# Substitutions in a nanobody designed against a metal-binding protein

The target was a metal-binding protein, or possibly one domain of it: MTTWITICDTCKRTDWDARAPGRTDGEALAELIETAAAAQPEVRTRRHSCLMGCTSGCNVTVQAAGKITYTLGDFEASGEAAEAIVGYAALHAVSDSGQVPYKTWPQGVKGHFVTRHPPLPPEDDTP

The starting nanobody, numbered sequentially along its chain, was: QVQLVESGGGLAKPGGSLRLSCVATGTSSRIYSMGWYRQAPGKDRELVAEIFLRIFIRYADSVKGRFTISRDDAKNAVYLQMSDLKSEDTAVYYCNIQAIKKENGLPYLEDYWGQGTRVTVSS

The two are predicted to dock like this:
Amino acid sequence: MTTWITICDTCKRTDWDARAPGRTDGEALAELIETAAAAQPEVRTRRHSCLMGCTSGCNVTVQAAGKITYTLGDFEASGEAAEAIVGYAALHAVSDSGQVPYKTWPQGVKGHFVTRHPPLPPEDDTP
Amino acid sequence: QVQLVESGGGLAKPGGSLRLSCVATGTSSRIYSMGWYRQAPGKDRELVAEIFLRIFIRYADSVKGRFTISRDDAKNAVYLQMSDLKSEDTAVYYCNIQAIKKENGLPYLEDYWGQGTRVTVSS
């Protein structure tokens, strides 16, 4: 019952140059998500150097074994984004299929969905 | 059966303080949020403060800097420290808890409400 949030930590939003060089928007968002997820025992986090979604940045993937995987994007590096992403992941963890009814979505994820992927086929259906 | 027991309301003078408490019993469900709403006579119920996902806090603009919400996980309790009280804070205050439930393999949020505790601020 663990849902993983994979965070693109190389994301740079279009206004990044107005901020001092160094930490990317993706790194800033990752720190906020990691802090929020530490309080949620069913939600785990990892960073990945590129999710190939920079034009929809910043982005994250929410996934669990045997469940539908979602990629969400176009986030600012903000506390509001982090709380919405982690709130969605906590609901995803409770779902048997990974589907989360729209009426339960945190407001901050509405309009941020990029892709939806079915779970991998089971490997253990071979003798 | 989930039960919410509220306490700490009463009469205060402007500039005074009160501390509201709410203790939840009977829940085995994961708690998504705990918080306080209020309803003044003739007005709709409004959010005062909430803690959701154990660490995120929101306040209504009208109470920022004056009210502080906190929780005690061991007791399943939520508190509202009200300071610098104003006549506009006069209302019935309701404890609210949202629990994550599952039905047919899908999550949903279920609200539980306390009976309300009256706060009156008058000179």
């Amino acid at each position: 019952m663990t849902t993983w949030i994979t965070i693109c930590d190389t994301c740079k939003r279009t206004d990044w140059d107005a901020r001092a060089p160094g930490r990317t928007d993706g790194e800033a968002l990752a720190e906020l998500i990691e802090t929020a997820a530490a309080a949620q025992p069913e939600v785990r986090t990892r960073r990945h150097s590129c999710l190939m979604g920079c034009t929809s940045g910043c982005n994250v993937t929410v996934q669990a074994a045997g469940k539908i995987t979602y990629t969400l994007g176009d986030f600012e590096a903000s506390g509001e984004a982090a709380e919405a992403i982690v709130g969605y992941a906590a609901l995803h963890a409770v779902s048997d299929s990974g589907q989360v009814p729209y009426k339960t979505w945190p407001q901050g994820v509405k309009g941020h969905f990029v892709t939806r992927h079915p779970p991998l086929p089971p490997e253990d259906d071979t003798p | 059966q989930v039960q919410l027991v509220e306490s700490g309301g009463g009469l205060a003078k402007p500039g005074g303080s009160l501390r509201l408490s709410c203790v939840a019993t009977g829940t085995s469900s994961r708690i998504y949020s705990m918080g306080w709403y209020r309803q003044a006579p003739g007005k709709d119920r409004e959010l005062v403060a909430e803690i959701f996902l154990r660490i995120f806090i929101r306040y209504a603009d009208s109470v920022k800097g004056r009210f502080t919400i906190s929780r005690d996980d061991a007791k399943n309790a939520v508190y509202l420290q009200m300071s610098d009280l104003k006549s506009e804070d006069t209302a019935v205050y309701y404890c609210n808890i949202q629990a994550i439930k599952k039905e047919n393999g899908l999550p949903y949020l279920e609200d539980y409400w306390g009976q309300g505790t009256r706060v009156t601020v008058s000179s």

Every structure and every effect on binding described here was computed, not measured in an experiment.

## Round 1: S29G+I55F

With S29G in CDR1 and I55F in CDR2, the modelled interface improved. I55 had rested against the target's A36 and A39, whereas F55 covered T35 and A36 on the same helix, a plausible seat for a flat ring. The binder's L53, F56 and I100 also picked up target residues V86, A82 and A90, respectively. Position 29 had no lasting contact either way, but neither substitution was tested alone, so the credit could not be divided. This variant became the running best.

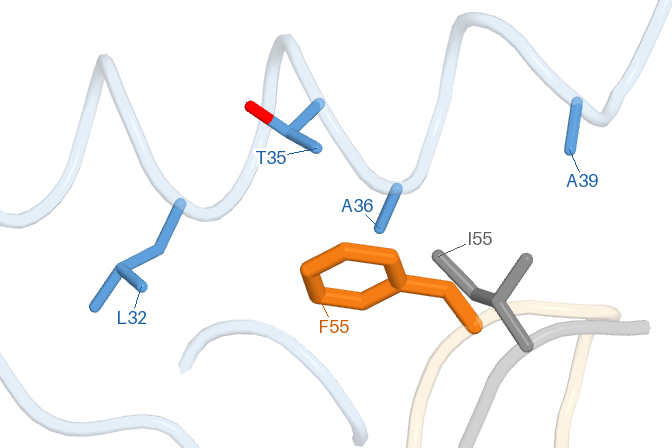
I55F beside target residues L32, T35, A36 and A39, with the old side chain in gray, the new one in orange and the target's residues in blue. Only one of the repeated predictions is pictured each time, with dashes for its possible hydrogen bonds; the text goes by what most predictions agree on, which may be fewer bonds.

## Round 2: F52L+F56V

The CDR2 pair F52L+F56V was predicted to weaken binding and was dropped. F52 had lain against the target's E83 and G87, and F56 against A36, A82 and E83, but their smaller replacements only grazed E83. The binder's L53 also lost its backbone hydrogen bond to target Q40. New packing by binder residues F55 and L109 apparently did not make up for these losses.

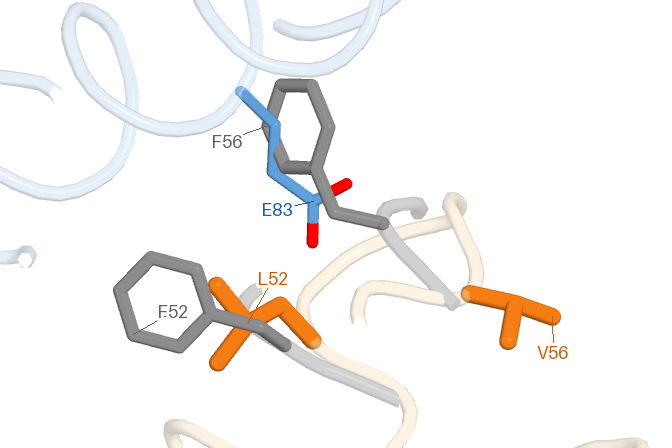
F52L and F56V near target E83, with the old binder overlaid on the new pose.

## Round 3: I100D

I100D, in CDR3, scored far below the running best. The isoleucine had packed against A90, L91 and V94, a nonpolar patch on a target helix. The variant could not be placed on the target with confidence, so its contacts were unknown. A likely explanation was the cost of burying a carboxylate among hydrocarbon side chains. I100 stayed.

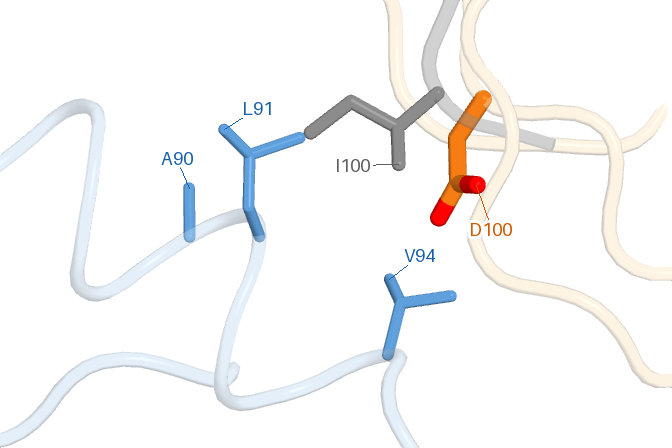
I100D beside target A90, L91 and V94, with the variant overlaid on the earlier design's pose.

## Round 4: K101L

Predicted affinity hardly moved with K101L. Lysine and leucine alike only brushed the target's V94, suggesting that this CDR3 position was too peripheral for a more hydrophobic side chain to pay off. The substitution was not kept.

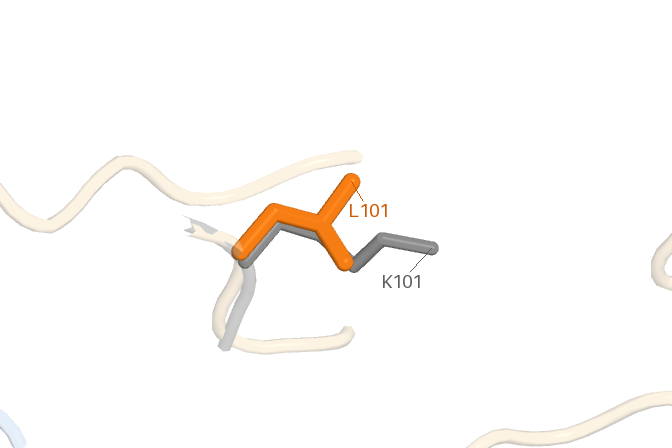
K101L, with no target residue near enough to be drawn.

## Round 5: R30Y

The CDR1 substitution R30Y was predicted to be harmless, with no real gain. Arginine had formed a salt bridge with E42 in a target loop. Tyrosine still lay against E42, hydrogen-bonded to it and also reached target V94, while the binder's R54 left target A39. The new contacts seemed roughly to repay the lost ones, and the running best kept R30.

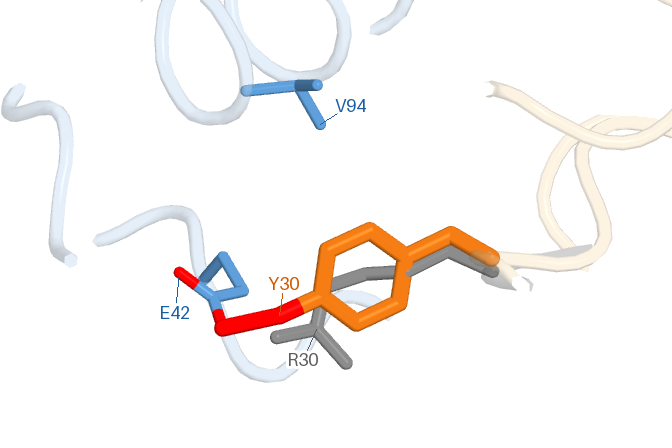
R30Y with target residues E42 and V94.

## Round 6: P107V

The modelled interface deteriorated sharply with P107V. This CDR3 proline had nestled among the target's L91, V94, S95, V100 and P101, where a helix gave way to a loop. Valine no longer touched L91 or P101, and contacts elsewhere were reshuffled, including a loss of packing between binder L53 and target Q40. Proline probably supplied both a compact shape and a backbone restraint that valine could not reproduce. P107 was retained.

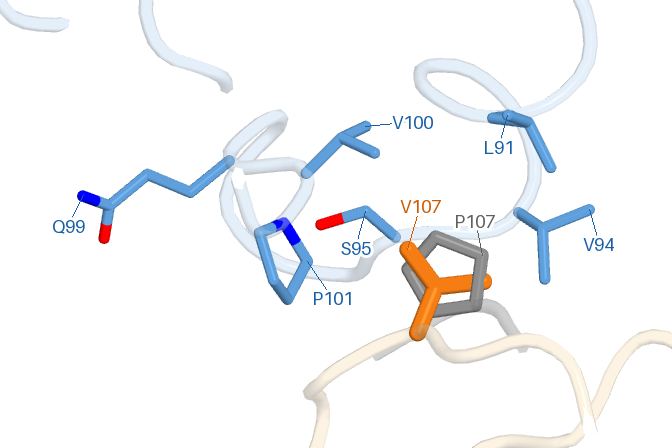
P107V among target residues L91, V94, S95, Q99, V100 and P101.

## Round 7: F55P+K102R

Combining F55P in CDR2 with K102R in CDR3 caused a large decrease in predicted affinity. P55 held on to target T35 but not A36, and R102 preserved the salt bridge to target D96 but no longer packed against that residue. The binder's L53 lost both its hydrogen bond to target Q40 and its contact with G87. Proline may have distorted CDR2, although the arginine could also have contributed. Neither was carried forward.

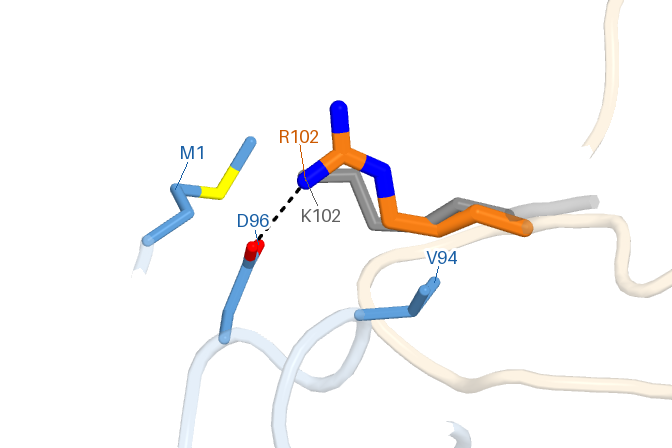
K102R with target residues M1, V94 and D96.

## Round 8: S33A

S33A scored about level with the running best. Neither serine nor alanine at this CDR1 position made a persistent contact with the target, so the hydroxyl appeared dispensable. With nothing gained, S33 remained.

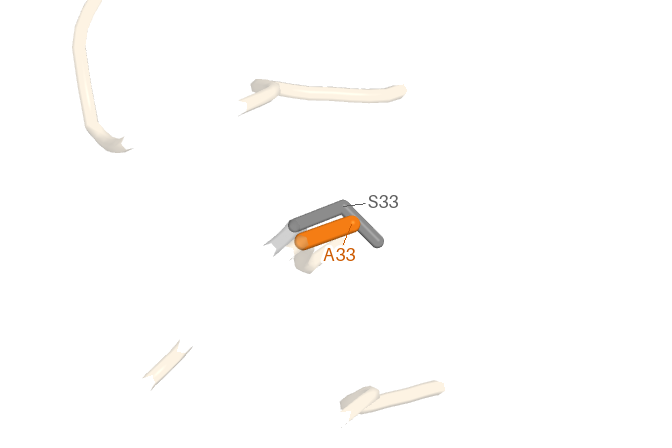
S33A, with no target residue within drawing distance.

## Round 9: F52Q+L53N

F52Q+L53N was predicted to be very harmful. L53 had packed against the target's Q40, V86 and G87 while its backbone hydrogen-bonded to Q40. N53 touched only target E83, and Q52 kept none of the phenylalanine's contacts. The pose shifted, taking the binder's F55 away from target T35 and onto G79, E80 and E83. Polar amides seemed a poor match for the nonpolar surface around V86 and G87, and the pair was discarded.

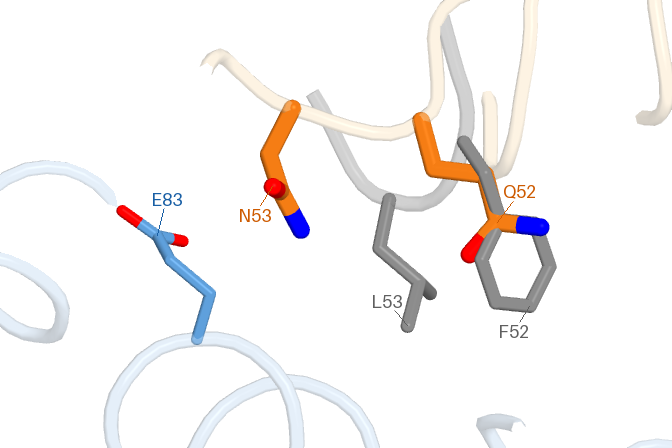
F52Q and L53N near target E83, with the old binder superimposed on the new pose.

## Round 10: L53R

On its own, L53R decreased predicted affinity. Like asparagine, arginine gave up the target's Q40, V86 and G87 for E83. The backbones of binder residues R54 and F55 formed hydrogen bonds to E83 too, while these residues left the target helix carrying T35, A36 and A39. This suggested that leucine helped to seat CDR2 between the helices, and it stayed in the running best.

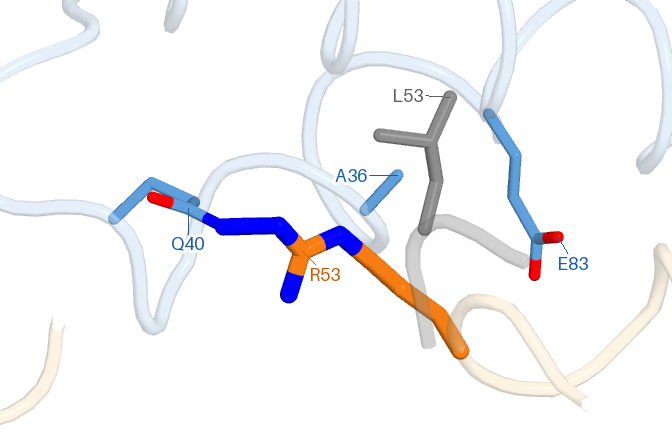
L53R with target A36, Q40 and E83, the old binder being overlaid on the new pose.

## Round 11: I31Q+F56H

The variant carrying I31Q+F56H scored below the running best and was set aside. Position 31, in CDR1, had no stable target contact before or after. H56 hydrogen-bonded to target E83 but lacked the phenylalanine's packing against A36 and A82, and the salt bridge from binder R58 to E83 disappeared. That looked like a poor exchange, though an indirect effect of I31Q could not be excluded.

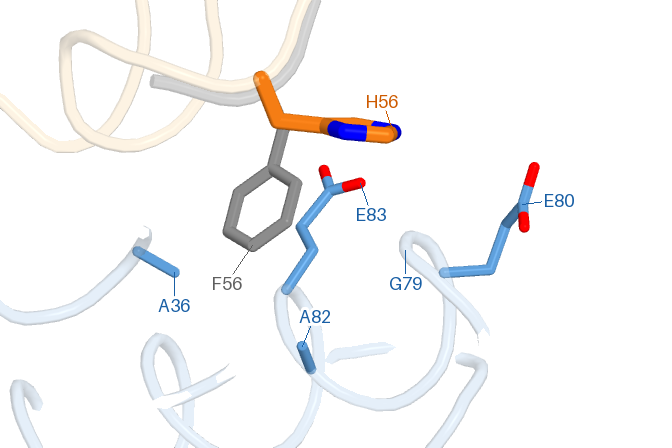
F56H with target residues A36, G79, E80, A82 and E83.

## Round 12: I100F

I100F was predicted to weaken binding. The ring still met the target's L91 and V94 but missed A90. Elsewhere, binder Y32 lost target L91 and binder F52 lost target E83, among other changes. Being hydrophobic was apparently not enough here, as the bulkier side chain may have nudged other residues out of place. The running best kept isoleucine.

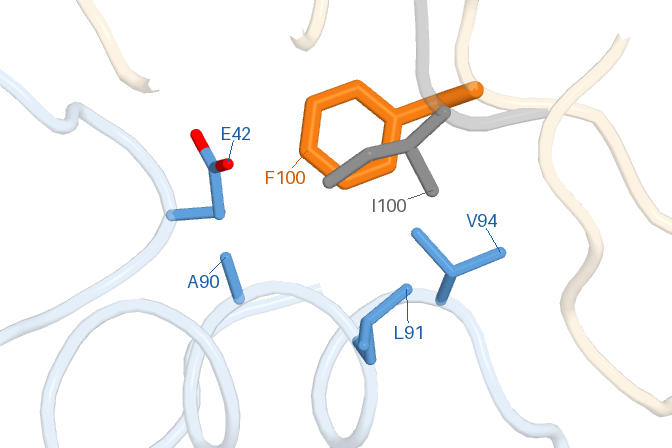
I100F with target residues E42, A90, L91 and V94.

## Round 13: F52V

Predicted affinity increased with F52V. Valine kept the contact with target E83 and gave up G87, while the binder's L53 gained target E83 and its L109 gained target L91. A compact, branched side chain may have let the surrounding residues settle more closely. Since position 52 did not need a ring, F56V became the likelier cause of the decline in round 2, although L52 was never tested alone. F52V joined S29G+I55F in the running best.

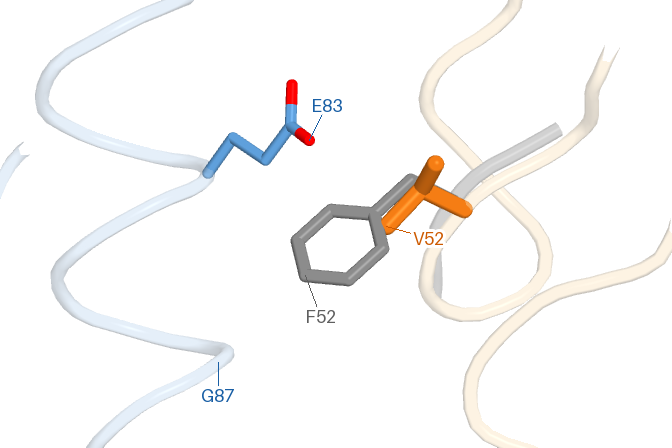
F52V with target residues E83 and G87.

## Round 14: E103R

Reversing a CDR3 charge with E103R left the modelled interface about as good as before. Neither side chain engaged the target consistently, which probably explained the tolerance. A hydrogen bond appeared between binder R54 and the backbone of target A39, but brought no evident benefit, and the substitution was not adopted.

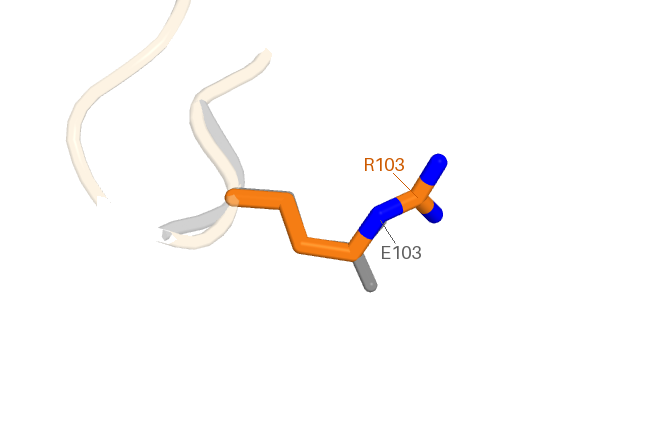
E103R, with no target residue close enough to show.

## Round 15: L53W+G105K

L53W+G105K was predicted to weaken binding greatly. Of the leucine's target contacts, W53 retained only G87, and the hydrogen bond to Q40 was gone. Binder F56 came away from target A36 and A82, and binder R58 lost its salt bridge to E83. In CDR3, K105 maintained the glycine's backbone hydrogen bond to target D96 and added packing there. The losses clustered in CDR2, pointing to an oversized tryptophan without proving the lysine harmless. Both were rejected.

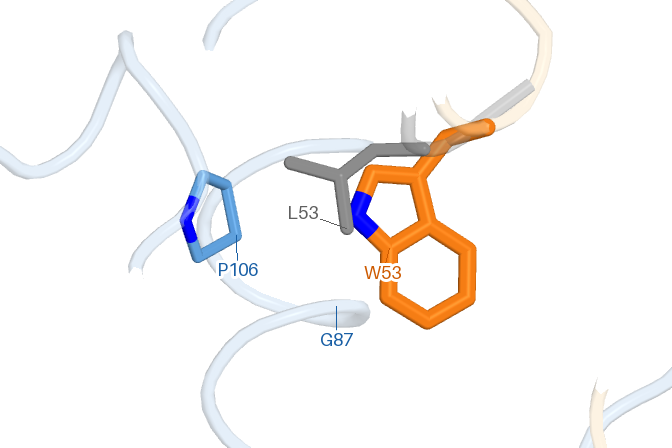
L53W near target G87 and P106, with the old binder overlaid on the new pose.

## Round 16: L53I+I100L

The isomer swaps L53I+I100L were predicted to be harmful. I53 preserved the backbone hydrogen bond to target Q40 and the contacts with V86 and G87, but stopped packing against Q40 and E83. L100 touched the target's L91 and V94, just as isoleucine had. Branching at position 53 may therefore have mattered, though a subtler misfit at 100 was also possible. The running best was unchanged.

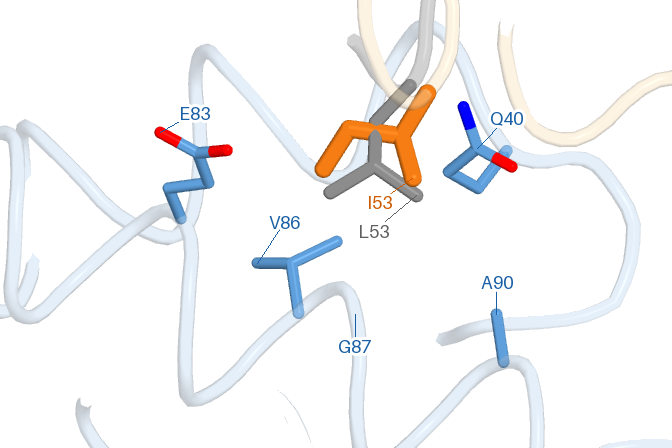
L53I with target residues Q40, E83, V86, G87 and A90.

## Round 17: R58K+A99L

R58K+A99L made little difference to predicted affinity. Lysine reproduced the arginine's salt bridge from CDR2 to target E83, suggesting that either positive side chain could serve. Position 99, in CDR3, had no sustained target contact as alanine or leucine. Neither substitution was taken up.

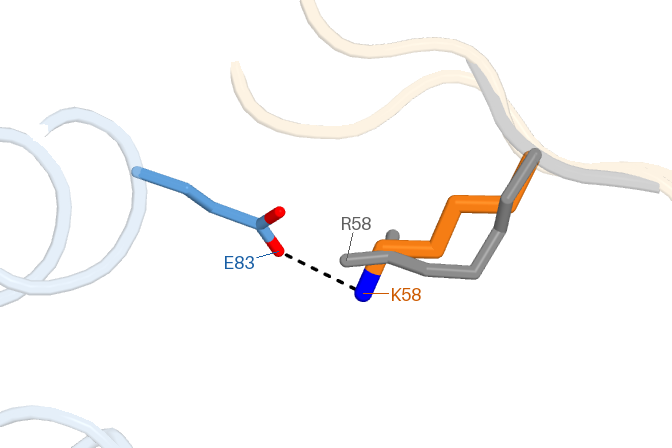
R58K beside target E83.

## The final design: S29G+F52V+I55F

The best design overall came from round 13. It scored far above the starting nanobody, and its interface was predicted with confidence.

Its sequence was: QVQLVESGGGLAKPGGSLRLSCVATGTSGRIYSMGWYRQAPGKDRELVAEIVLRFFIRYADSVKGRFTISRDDAKNAVYLQMSDLKSEDTAVYYCNIQAIKKENGLPYLEDYWGQGTRVTVSS

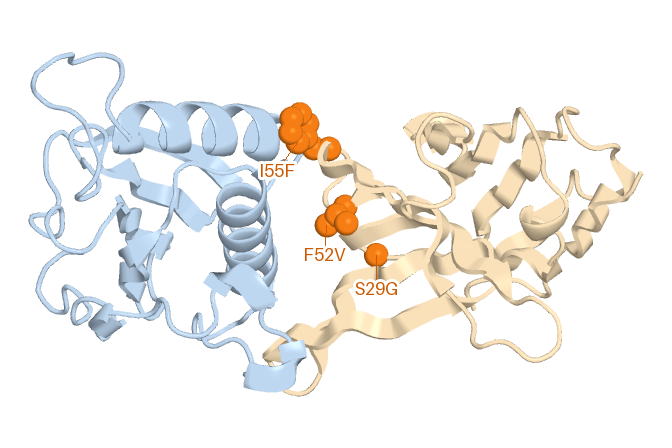
The whole final complex, with the target in pale blue, the binder in pale orange and the side chains that differ from the start as orange spheres.

## What this target wants from a binder

The predictions favored closely fitting nonpolar side chains in two areas. In CDR2, L53 lay against the target's Q40, E83, V86 and G87, with a backbone hydrogen bond to Q40. Every variant that replaced it scored lower, although only arginine was tested alone. The preferred arrangement around it was a small valine at 52 and phenylalanines at 55 and 56, covering the small helical target residues T35, A36, G79 and A82.

In CDR3, the models preferred isoleucine at 100 and proline at 107, both against the target's L91 and V94. Binder L106 extended this surface to target Q99 and P101, and the backbone of binder G105 paired with that of target D96. Salt bridges linked binder R30, R58 and K102 to target E42, E83 and D96, respectively, with tyrosine tolerated at 30 and lysine at 58.

The predictions argued against charge or a large ring at binder positions 53 and 100, and against valine at 107. With less certainty, because they came in pairs, the variants also counted against proline at 55, smaller or more polar residues at 56, and amides at 52 and 53, and the same caveat applied to the ring at 53. Substitutions at 33, 99, 101 and 103, which had little or no target contact, offered no predicted gain.